Mutating an antibody against a Nitrospira dehydratase

The target is beta-hydroxyacyl-ACP dehydratase from Nitrospira, an enzyme of fatty acid synthesis; the sequence may cover just one domain.

Target sequence: MVHERVLSISHDHPSLAGHFPGYPVVPGVVLLNEVLDTLRRGSAVSPVVQGLPTVKFSSPLRPGEVVTIRVEEEGAGQATFSCRVDARLVASGTIEFMPGAMAHMERT

The site combines the target's His3 to Leu7 strand and strand residue Thr68, loops around Ser8, Val66 and Asp86, and a helix bearing Arg41. The binder is an antibody Fv, numbered sequentially along each chain. Its residues are marked heavy or light; all others are the target's.

Starting design: VH: EVKLVESGEGLVKPGGSLKLSCAASGFTFSSYVMSWVRQTPEKRLDWVAYISRGGRSAYYADTVKGRFTISRDNARNTLYLQMSSLKSEDTAMYYCTRIYVGETTVYFDVWGTGTTVTVSS VL: DIVMTQSQKFMSTSVGDRVSVTCKASQNIYDDLAWYQQKSGQSPKVVIYSASTRYSGVPDRFTGSGSGTDFTLTISNVQSEDLAEYFCHQGDFIPLTFGGGTKLEIK

Folding the sequences together gives this model.
């Protein structure tokens, strides 16, 4: 199952304040939160994220750039992700998660 | 003044091909994600494809994937749609559109005048 | 794919009335909803984005509301020039999808 979203981080984003004036870069954690949100929003029942076993940042993301986030569920609580601006790879990696039905059962 | 003007209208037989063009003016074309949206005779709006600012990534509706190719020439301020293996359900008014991409919202903020494609035996 | 449903295909009203056009999404799209107006013989034009924000030049009588899955476009003090078809649209996930449209007729 594939979830794809397109978005652009605003120049006014709070996370950008005080970092490299005149040459702002979107912090990696901001982009990764959008990746995790893509998985959560794409699922009928919200999964519980267990971790990000691999994450690679291949280039910086700048505010105003249009990034496409692709999350592909591989099964067994695993997903791969990629983030691209045009053809330029910004980030890629894997997500480990508990599917919503299993997350519901883990209350004890 | 922001303007999008399509051309390339045609009547084609099933299995045929047609290429649409869209001339853009009044804005920095290379700064925008561009798209094709079509309107069927029943008035349904169907998103067809969009293309990244640089033209190196394209995304398609499943109904046209493998048959249509969106492209752009930023030096000429022109958007294209190459259509192949045309079917009767491709009959529509085709609009060139500009996409606004925000943090939480995506919408078509500029629409062209439209060009008609008719696929009939 | 996210299915956008406009259950009313036609609505009839009179000048000066208040009318509401509804749209339902098959899943939560938060506020990533836009409304388009299409007058006969014209291209669509965006009137509302982010569920409730009026596009530049749109009269105050057009109001968007809702979030999540249920959205409404309300036209107060309907004018004869509001005769049009109205479409909702979601931009949250690819593929981008539209509602089936609601044609507003004015008596």
């Amino acid at each position: 199952m594939v979830h794809e979203r397109v978005l652009s981080i605003s120049h006014d984003h709070p996370s950008l304040a005080g970092h490299f004036p005149g040459y702002p870069v979107v912090p990696g954690v901001v982009l990764l939160n959008e990746v995790l949100d893509t998985l959560r929003r794409g699922s009928a029942v919200s999964p519980v994220v267990q971790g990000l076993p691999t994450v690679k940042f291949s280039s910086p993301l700048r505010p105003g750039e249009v990034v496409t986030i692709r999350v592909e569920e591989e099964g067994a609580g695993q997903a791969t992700f990629s983030c691209r601006v045009d053809a330029r790879l910004v980030a890629s990696g894997t997500i480990e998660f508990m599917p919503g039905a299993m997350a519901h059962m883990e209350r004890t | 003044e922001v303007k999008l003007v399509e051309s390339g209208e045609g009547l084609v037989k099933p299995g045929g091909s047609l290429k649409l063009s869209c001339a853009a003016s009044g804005f920095t074309f290379s700064s925008y994600v561009m798209s094709w949206v079509r309107q069927t005779p029943e008035k349904r709006l169907d998103w067809v494809a969009y293309i990244s600012r640089g033209g190196r990534s394209a995304y398609y509706a499943d109904t046209v994937k493998g048959r249509f190719t969106i492209s752009r020439d930023n030096a000429r301020n022109t958007l294209y749609l190459q259509m192949s293996s045309l079917k009767s359900e491709d009959t529509a008014m085709y609009y060139c559109t500009r996409i606004y991409v925000g943090e939480t919202t995506v919408y078509f903020d500029v629409w062209g005048t439209g060009t008609t494609v008719t696929v009939s035996s | 794919d996210i299915v956008m449903t406009q259950s009313q295909k036609f609505m009839s009203t009179s000048v000066g009335d208040r009318v509401s056009v509804t749209c339902k999404a098959s899943q939560n799209i938060y506020d990533d909803l836009a409304w388009y107006q299409q007058k006969s013989g014209q291209s669509p034009k965006v009137v509302i984005y982010s569920a409730s924000t009026r596009y530049s030049g749109v009269p105050d009588r057009f109001t968007g509301s809702g979030s999540g899955t249920d959205f409404t476009l309300t036209i107060s003090n309907v004018q004869s020039e509001d005769l049009a078809e109205y479409f909702c649209h979601q931009g949250d996930f690819i593929p981008l999808t539209f509602g089936g449209g609601t044609k507003l007729e004015i008596k």

All structures are computed, and each mutation's effect is judged from the modelled interface, not measured. Every round modifies the current lead, initially the starting design, and is compared with it.

Round 1. What does heavy Arg53Phe do in CDR-H2?

Result: It is predicted to weaken binding. The arginine hydrogen-bonds to the Gly64 backbone and rests against Val66. Phenylalanine cannot donate that bond and lies against Val85 and Asp86 instead, while heavy Ser57 loses its backbone bond to Asp86. The new packing apparently fails to compensate.

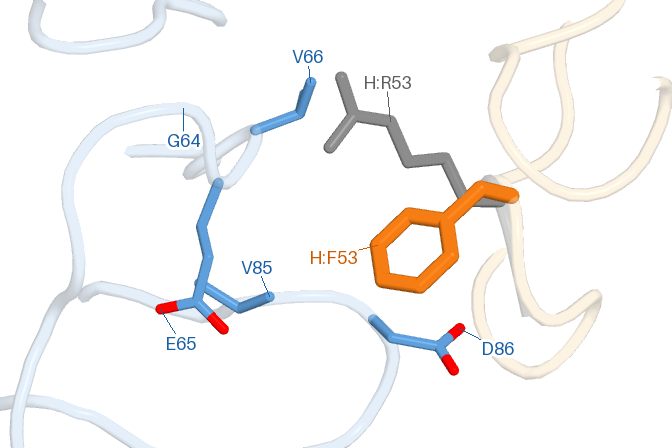
Heavy Arg53Phe near the target's Gly64, Val66, Val85 and Asp86, with the old side chain gray, the new one orange and target residues blue. The close-ups each come from a single predicted structure, whose polar contacts are dashed; the text follows the consensus of the predictions, so the two can differ.

Round 2. How do heavy Tyr50Thr and Arg53Thr fare together?

Result: The modelled interface deteriorates sharply. The tyrosine only grazed Val6 and Thr68, while the arginine reached Gly64 and Val66. Neither threonine holds a lasting contact, and heavy Val106 leaves Val6. Both side chains may be too short, though their effects cannot be separated.

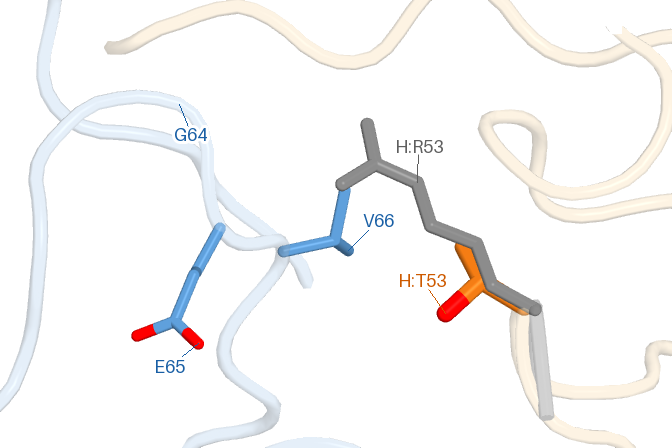
Heavy Arg53Thr beside the target's Gly64, Glu65 and Val66.

Round 3. What follows from heavy Ser52Phe with Gly55Asp?

Result: This is a much poorer predicted binder. Phenylalanine trades the serine's hydrogen bond to Asp86 for packing against Val66. The new aspartate bonds to Asp86 through its backbone but brings like charges together. Heavy Arg53 also slips off Val66, and heavy Arg56 off Ala87. Crowding, repulsion or both could be responsible.

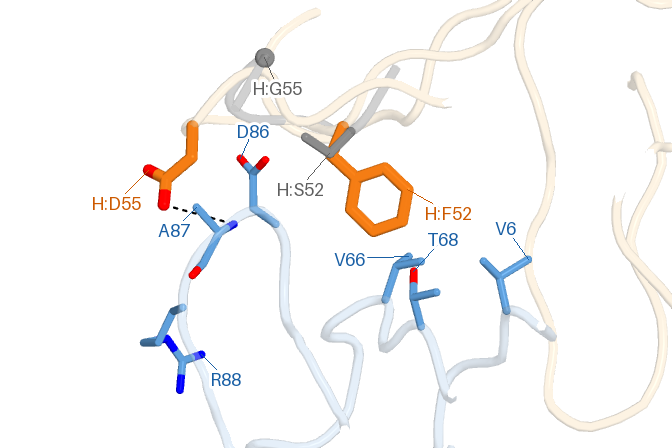
Heavy Ser52Phe and Gly55Asp near the target's Val66, Asp86 and Ala87.

Round 4. What happens with heavy Glu103Ile in CDR-H3 and light Phe93Leu in CDR-L3?

Result: The pair is computed to be strongly unfavorable. In the current lead, the glutamate pairs its backbone with Ser8 and touches Ile9, while the phenylalanine lies against His3, Arg5, Arg41 and Gly42. The variant cannot be placed reliably, so its contacts are unknown.

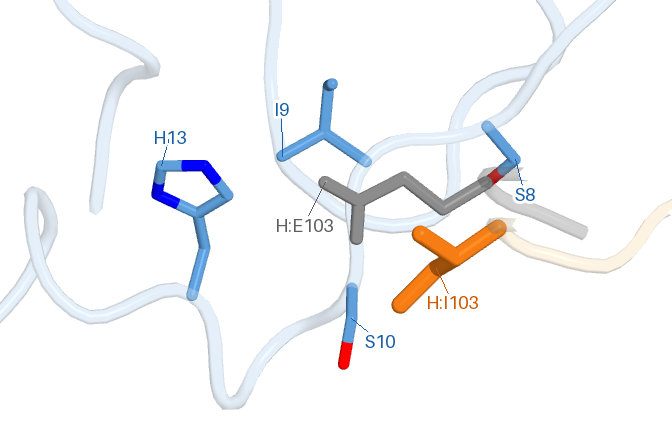
Heavy Glu103Ile, laid onto the earlier design's pose, by the target's Ser8, Ile9 and Ser10.

Round 5. What is the effect of heavy Tyr50Ser alone?

Result: Predicted binding weakens greatly, and no dependable docking emerges. The tyrosine's faint contact with Val6 and Thr68 does not explain so large an effect. Its ring may support the neighboring loops, which would also fit the threonine outcome in round 2.

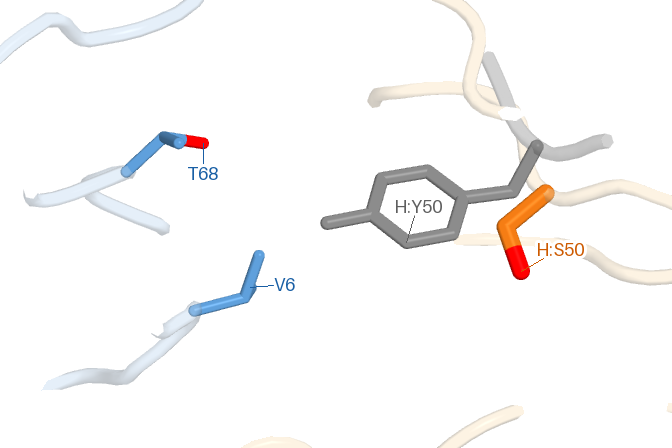
Heavy Tyr50Ser near the target's Val6 and Thr68.

Round 6. How does the design respond to heavy Arg56Phe plus Val101Leu?

Result: It becomes a far poorer predicted binder, with an uncertain pose. The arginine lay against Asp86 and Ala87, and the valine sat among Val6, Leu7 and Val66. Leucine branches differently and might fit that patch badly, but neither mutation is tested alone.

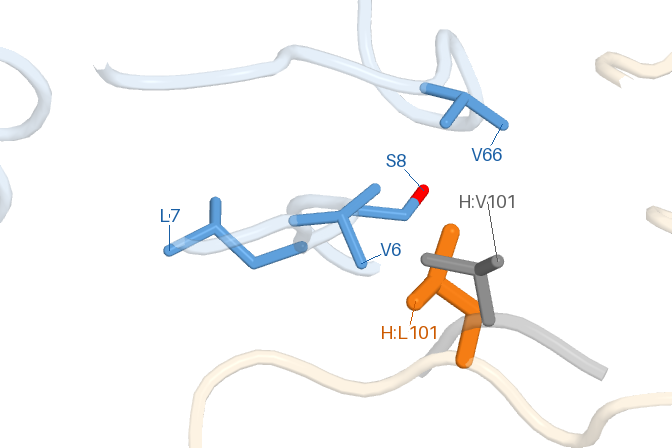
Heavy Val101Leu among the target's Val6, Leu7, Ser8 and Val66.

Round 7. What about heavy Glu103Met paired with light Phe93Leu?

Result: The modelled interface deteriorates severely, again without a reliable pose. Flexible methionine fares like branched isoleucine in round 4. Both variants lose the acid near the Ser8 loop and the ring spanning Arg5 and Arg41, so either loss could be the cause.

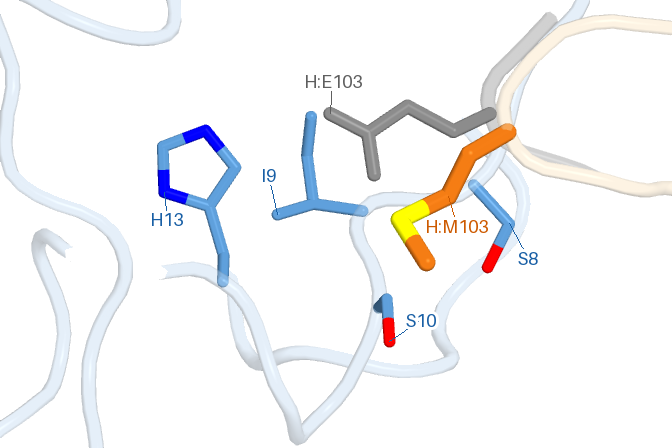
Heavy Glu103Met, laid onto the earlier design's pose, by the target's Ser8, Ile9 and Ser10.

Round 8. What does heavy Arg56Gly do by itself?

Result: It is predicted to strengthen binding, and becomes the current lead. Packing against Asp86 and Ala87 disappears, but the backbone bond to Asp86 survives. Heavy Gly55 gains such a bond as heavy Ser57 loses one. Glycine's flexibility may help the turn settle around the carboxylate.

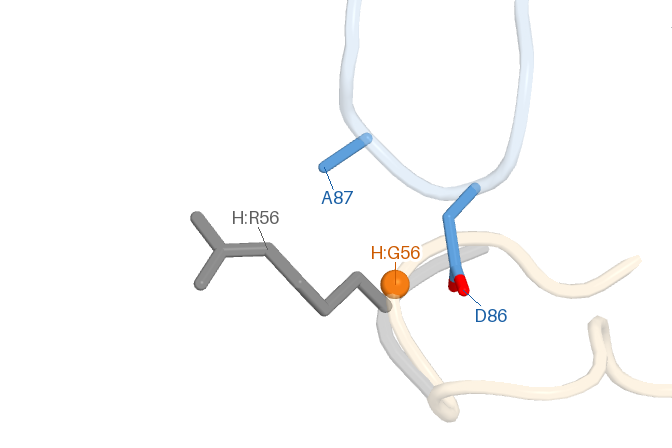
Heavy Arg56Gly beside the target's Asp86 and Ala87.

Round 9. How do heavy Ser52Met and Val101Ile perform?

Result: Predicted binding is essentially unchanged, and the current lead stays. Methionine gives up the serine's hydrogen bond to Asp86 but packs against both it and Val66. Isoleucine keeps the valine's partners, Val6, Leu7 and Val66. Heavy Tyr50 gains contact with Val6 as heavy Val106 loses it, so gains and losses may cancel.

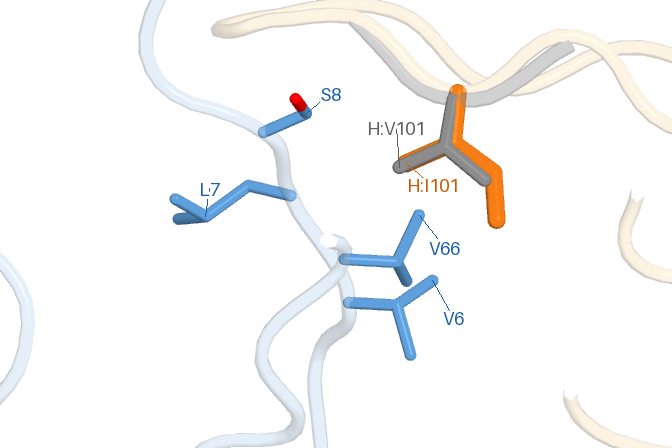
Heavy Val101Ile among the target's Val6, Leu7, Ser8 and Val66.

Round 10. What comes of heavy Val101Asn with light Ile94Glu?

Result: The combination is computed to be highly unfavorable and yields no trustworthy pose. Asparagine would put a polar amide on the valine's hydrophobic patch. Glutamate would bring an acid beside Glu4, where the isoleucine packed and paired backbones. Either mismatch could contribute.

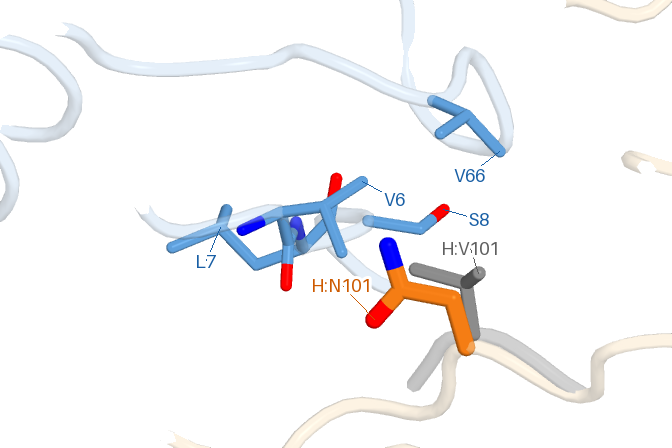
Heavy Val101Asn, laid onto the earlier design's pose, by the target's Val6, Leu7 and Val66.

Round 11. What happens when heavy Ser52Met accompanies Ser57Ala?

Result: The modelled interface improves, and both mutations join the current lead. Methionine again covers Val66 and Asp86. The serine at heavy 57 bonded to the Asp86 backbone; alanine instead packs against Asp86 and bonds through its own backbone. Heavy Tyr50 meets Val6, heavy Tyr59 bonds to Thr68, and light Phe93 reaches Thr38. The contrast with round 9 suggests that alanine helps, or that isoleucine had masked a benefit of methionine.

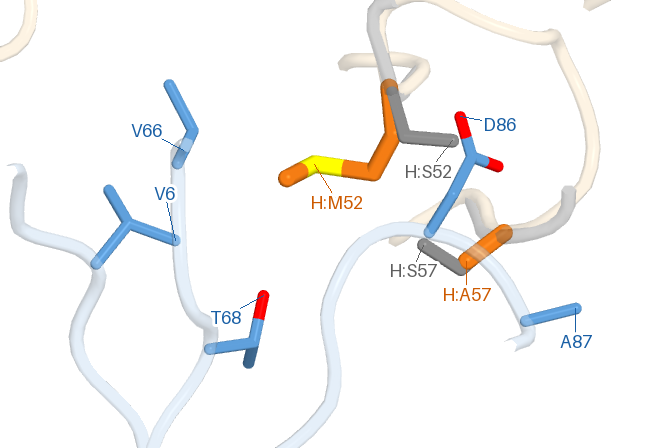
Heavy Ser52Met and Ser57Ala near the target's Val66, Asp86 and Ala87.

Round 12. How do heavy Gly56Phe and Tyr59Lys compare with the current lead?

Result: They are computed to be roughly neutral and are not kept. Phenylalanine retains the backbone bond to Asp86 and adds packing there. Lysine exchanges the tyrosine's contacts with Glu4 and Thr68 for a salt bridge to Glu4, possibly an even trade. Glycine is evidently not the only workable residue at heavy 56.

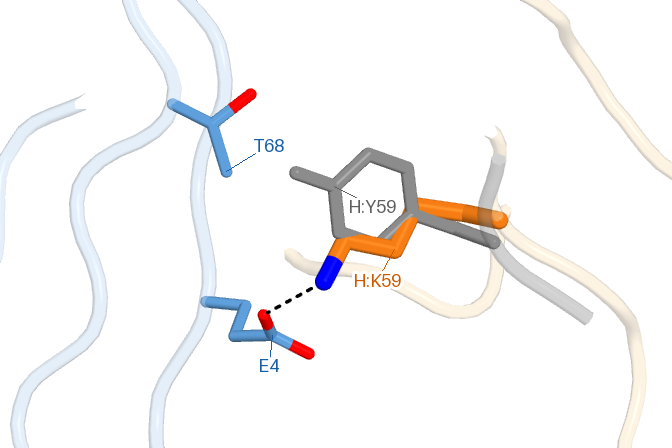
Heavy Tyr59Lys near the target's Glu4 and Thr68.

Round 13. What do heavy Gly54Asp and, in CDR-L1, light Tyr30Arg bring?

Result: The modelled interface holds about level, so the current lead stands. Aspartate preserves the glycine's backbone bond to Asp86, despite their matching charges. Arginine packs against Arg41, as the tyrosine did, and forms a salt bridge to Asp37, but sits near the positive Arg5 and Arg41. Attraction and repulsion may balance.

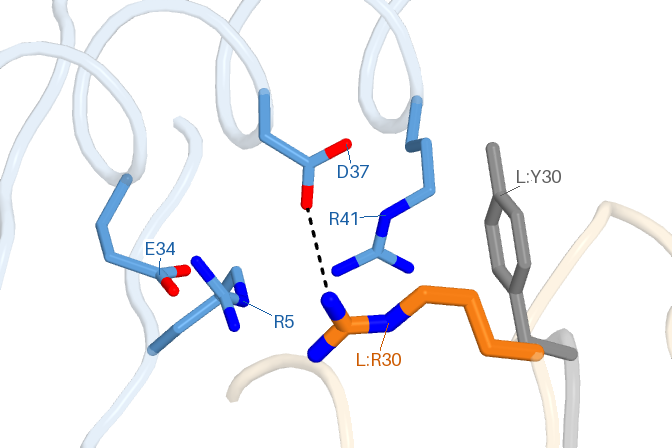
Light Tyr30Arg near the target's Arg5, Asp37 and Arg41.

Round 14. Where do heavy Val101Phe and light Ile94Leu leave the design?

Result: They are predicted to weaken binding substantially. Leucine reproduces the isoleucine's contacts with Glu4. Phenylalanine still touches Val6 and Val66 but loses Leu7, and heavy Tyr50 comes away from Val6. This suggests an oversized ring, although leucine may share the blame.

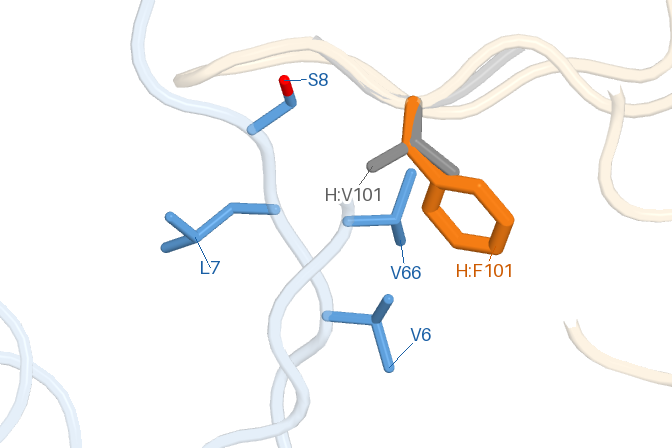
Heavy Val101Phe among the target's Val6, Leu7, Ser8 and Val66.

Round 15. How does heavy Arg53Phe behave alongside light Ile94Thr?

Result: The variant is a poorer predicted binder. Phenylalanine again abandons the Gly64 bond for Val85 and Asp86. Threonine keeps the backbone pairing with Glu4 and replaces packing with a hydrogen bond. Given round 1, losing the arginine could account for the decline.

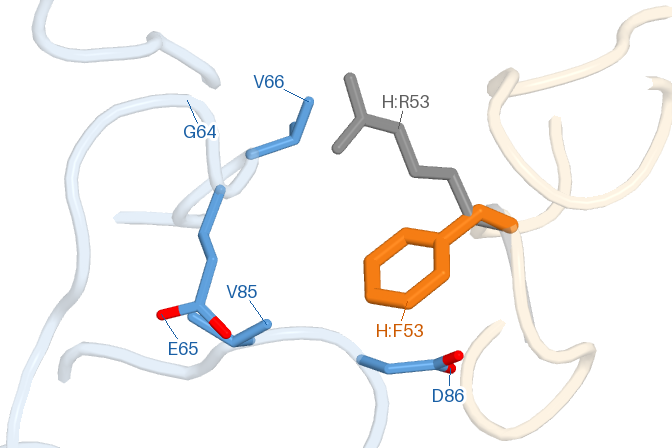
Heavy Arg53Phe near the target's Gly64, Val66, Val85 and Asp86.

Round 16. What is the outcome of heavy Tyr50Phe with Ile99Leu?

Result: The pair is computed to be favorable and enters the current lead. Phenylalanine stays against Val6 without the hydroxyl, which may suit that nonpolar neighbor. Neither residue at heavy 99 steadily touches the target, so any effect there is probably indirect. Heavy Gly55 and light Asp92 gain backbone bonds to Asp86 and Arg5 respectively, while light Phe93 leaves Thr38. Neither mutation can be credited alone.

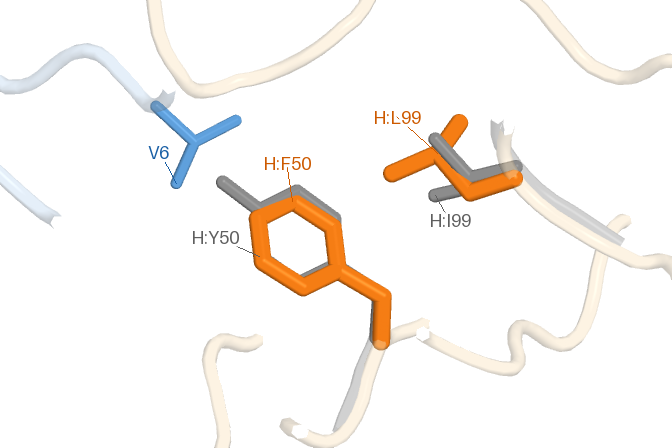
Heavy Tyr50Phe and Ile99Leu, shown with the target's Val6.

Round 17. What changes with heavy Glu103Thr and light Asp92Asn?

Result: The modelled interface deteriorates markedly. Threonine holds on to Ser8 but loses the glutamate's packing on Ile9 and Ser10 and its bond to the Ser10 backbone. Asparagine hydrogen-bonds to Arg41 but, being neutral, cannot replace the aspartate's salt bridges to Arg5 and Arg41. Both reach and charge plausibly matter.

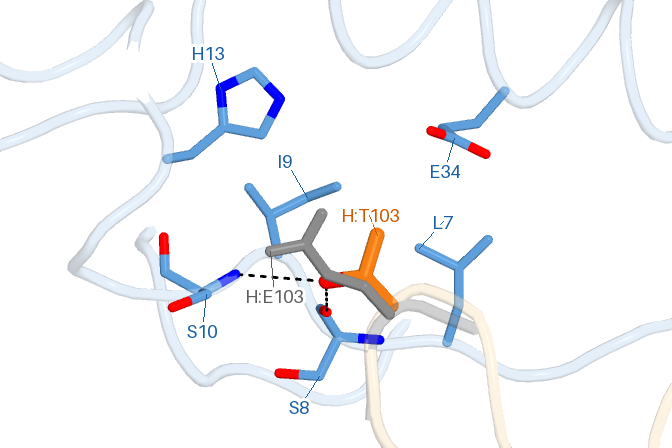
Heavy Glu103Thr beside the target's Ser8, Ile9 and Ser10.

Round 18. How do heavy Met52Phe and light Asp92Ser fare?

Result: Together they are predicted to weaken binding. Phenylalanine adds Val6 and Val85 to the methionine's partners, but serine merely brushes Glu4 and Arg5, forfeiting the salt bridges. Heavy Arg53 also loses a backbone bond to Asp86. The missing charge is a likely cause, though the ring may contribute.

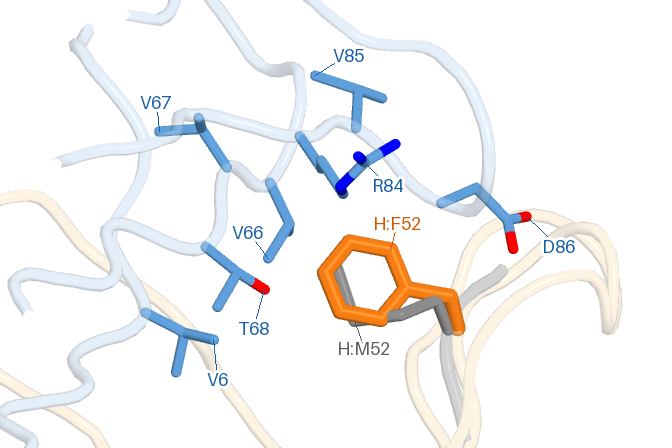
Heavy Met52Phe near the target's Val6, Val66, Val85 and Asp86.

The best design is the round 16 lead, carrying heavy Tyr50Phe, Ser52Met, Arg56Gly, Ser57Ala and Ile99Leu with an unchanged light chain. It is a far better predicted binder than the start, with a confidently modelled interface.

Final design: VH: EVKLVESGEGLVKPGGSLKLSCAASGFTFSSYVMSWVRQTPEKRLDWVAFIMRGGGAAYYADTVKGRFTISRDNARNTLYLQMSSLKSEDTAMYYCTRLYVGETTVYFDVWGTGTTVTVSS VL: DIVMTQSQKFMSTSVGDRVSVTCKASQNIYDDLAWYQQKSGQSPKVVIYSASTRYSGVPDRFTGSGSGTDFTLTISNVQSEDLAEYFCHQGDFIPLTFGGGTKLEIK

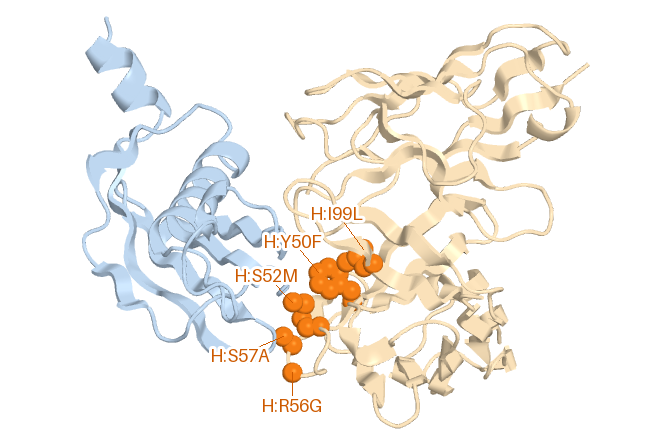
The whole final complex, with the target pale blue, the binder pale orange and side chains that differ from the start as orange spheres.

The predictions favor a binder that cradles Asp86 with the backbone of heavy 53 to 57, using glycine at 56 and alanine at 57, while heavy Arg53 reaches Gly64. Over Val6, Leu7 and Val66 they favor well-fitted nonpolar side chains: an aromatic ring at heavy 50, methionine at heavy 52, and valine or perhaps isoleucine at heavy 101.

Along the target's opening strand and loop, the best model pairs backbones between light Ile94 and Glu4, and between heavy Gly102 and Glu103 and Ser8, with the glutamate reaching Ser10. The positive Arg5 and Arg41 appear to want an acid at light 92 and an aromatic ring at light 93.

The predictions argue against a small polar residue at heavy 50 or phenylalanine at heavy 53. On the less certain evidence of paired mutations, they also disfavor phenylalanine at heavy 52, leucine, phenylalanine or asparagine at heavy 101, leucine at light 93, and removing the acid from heavy 103 or light 92.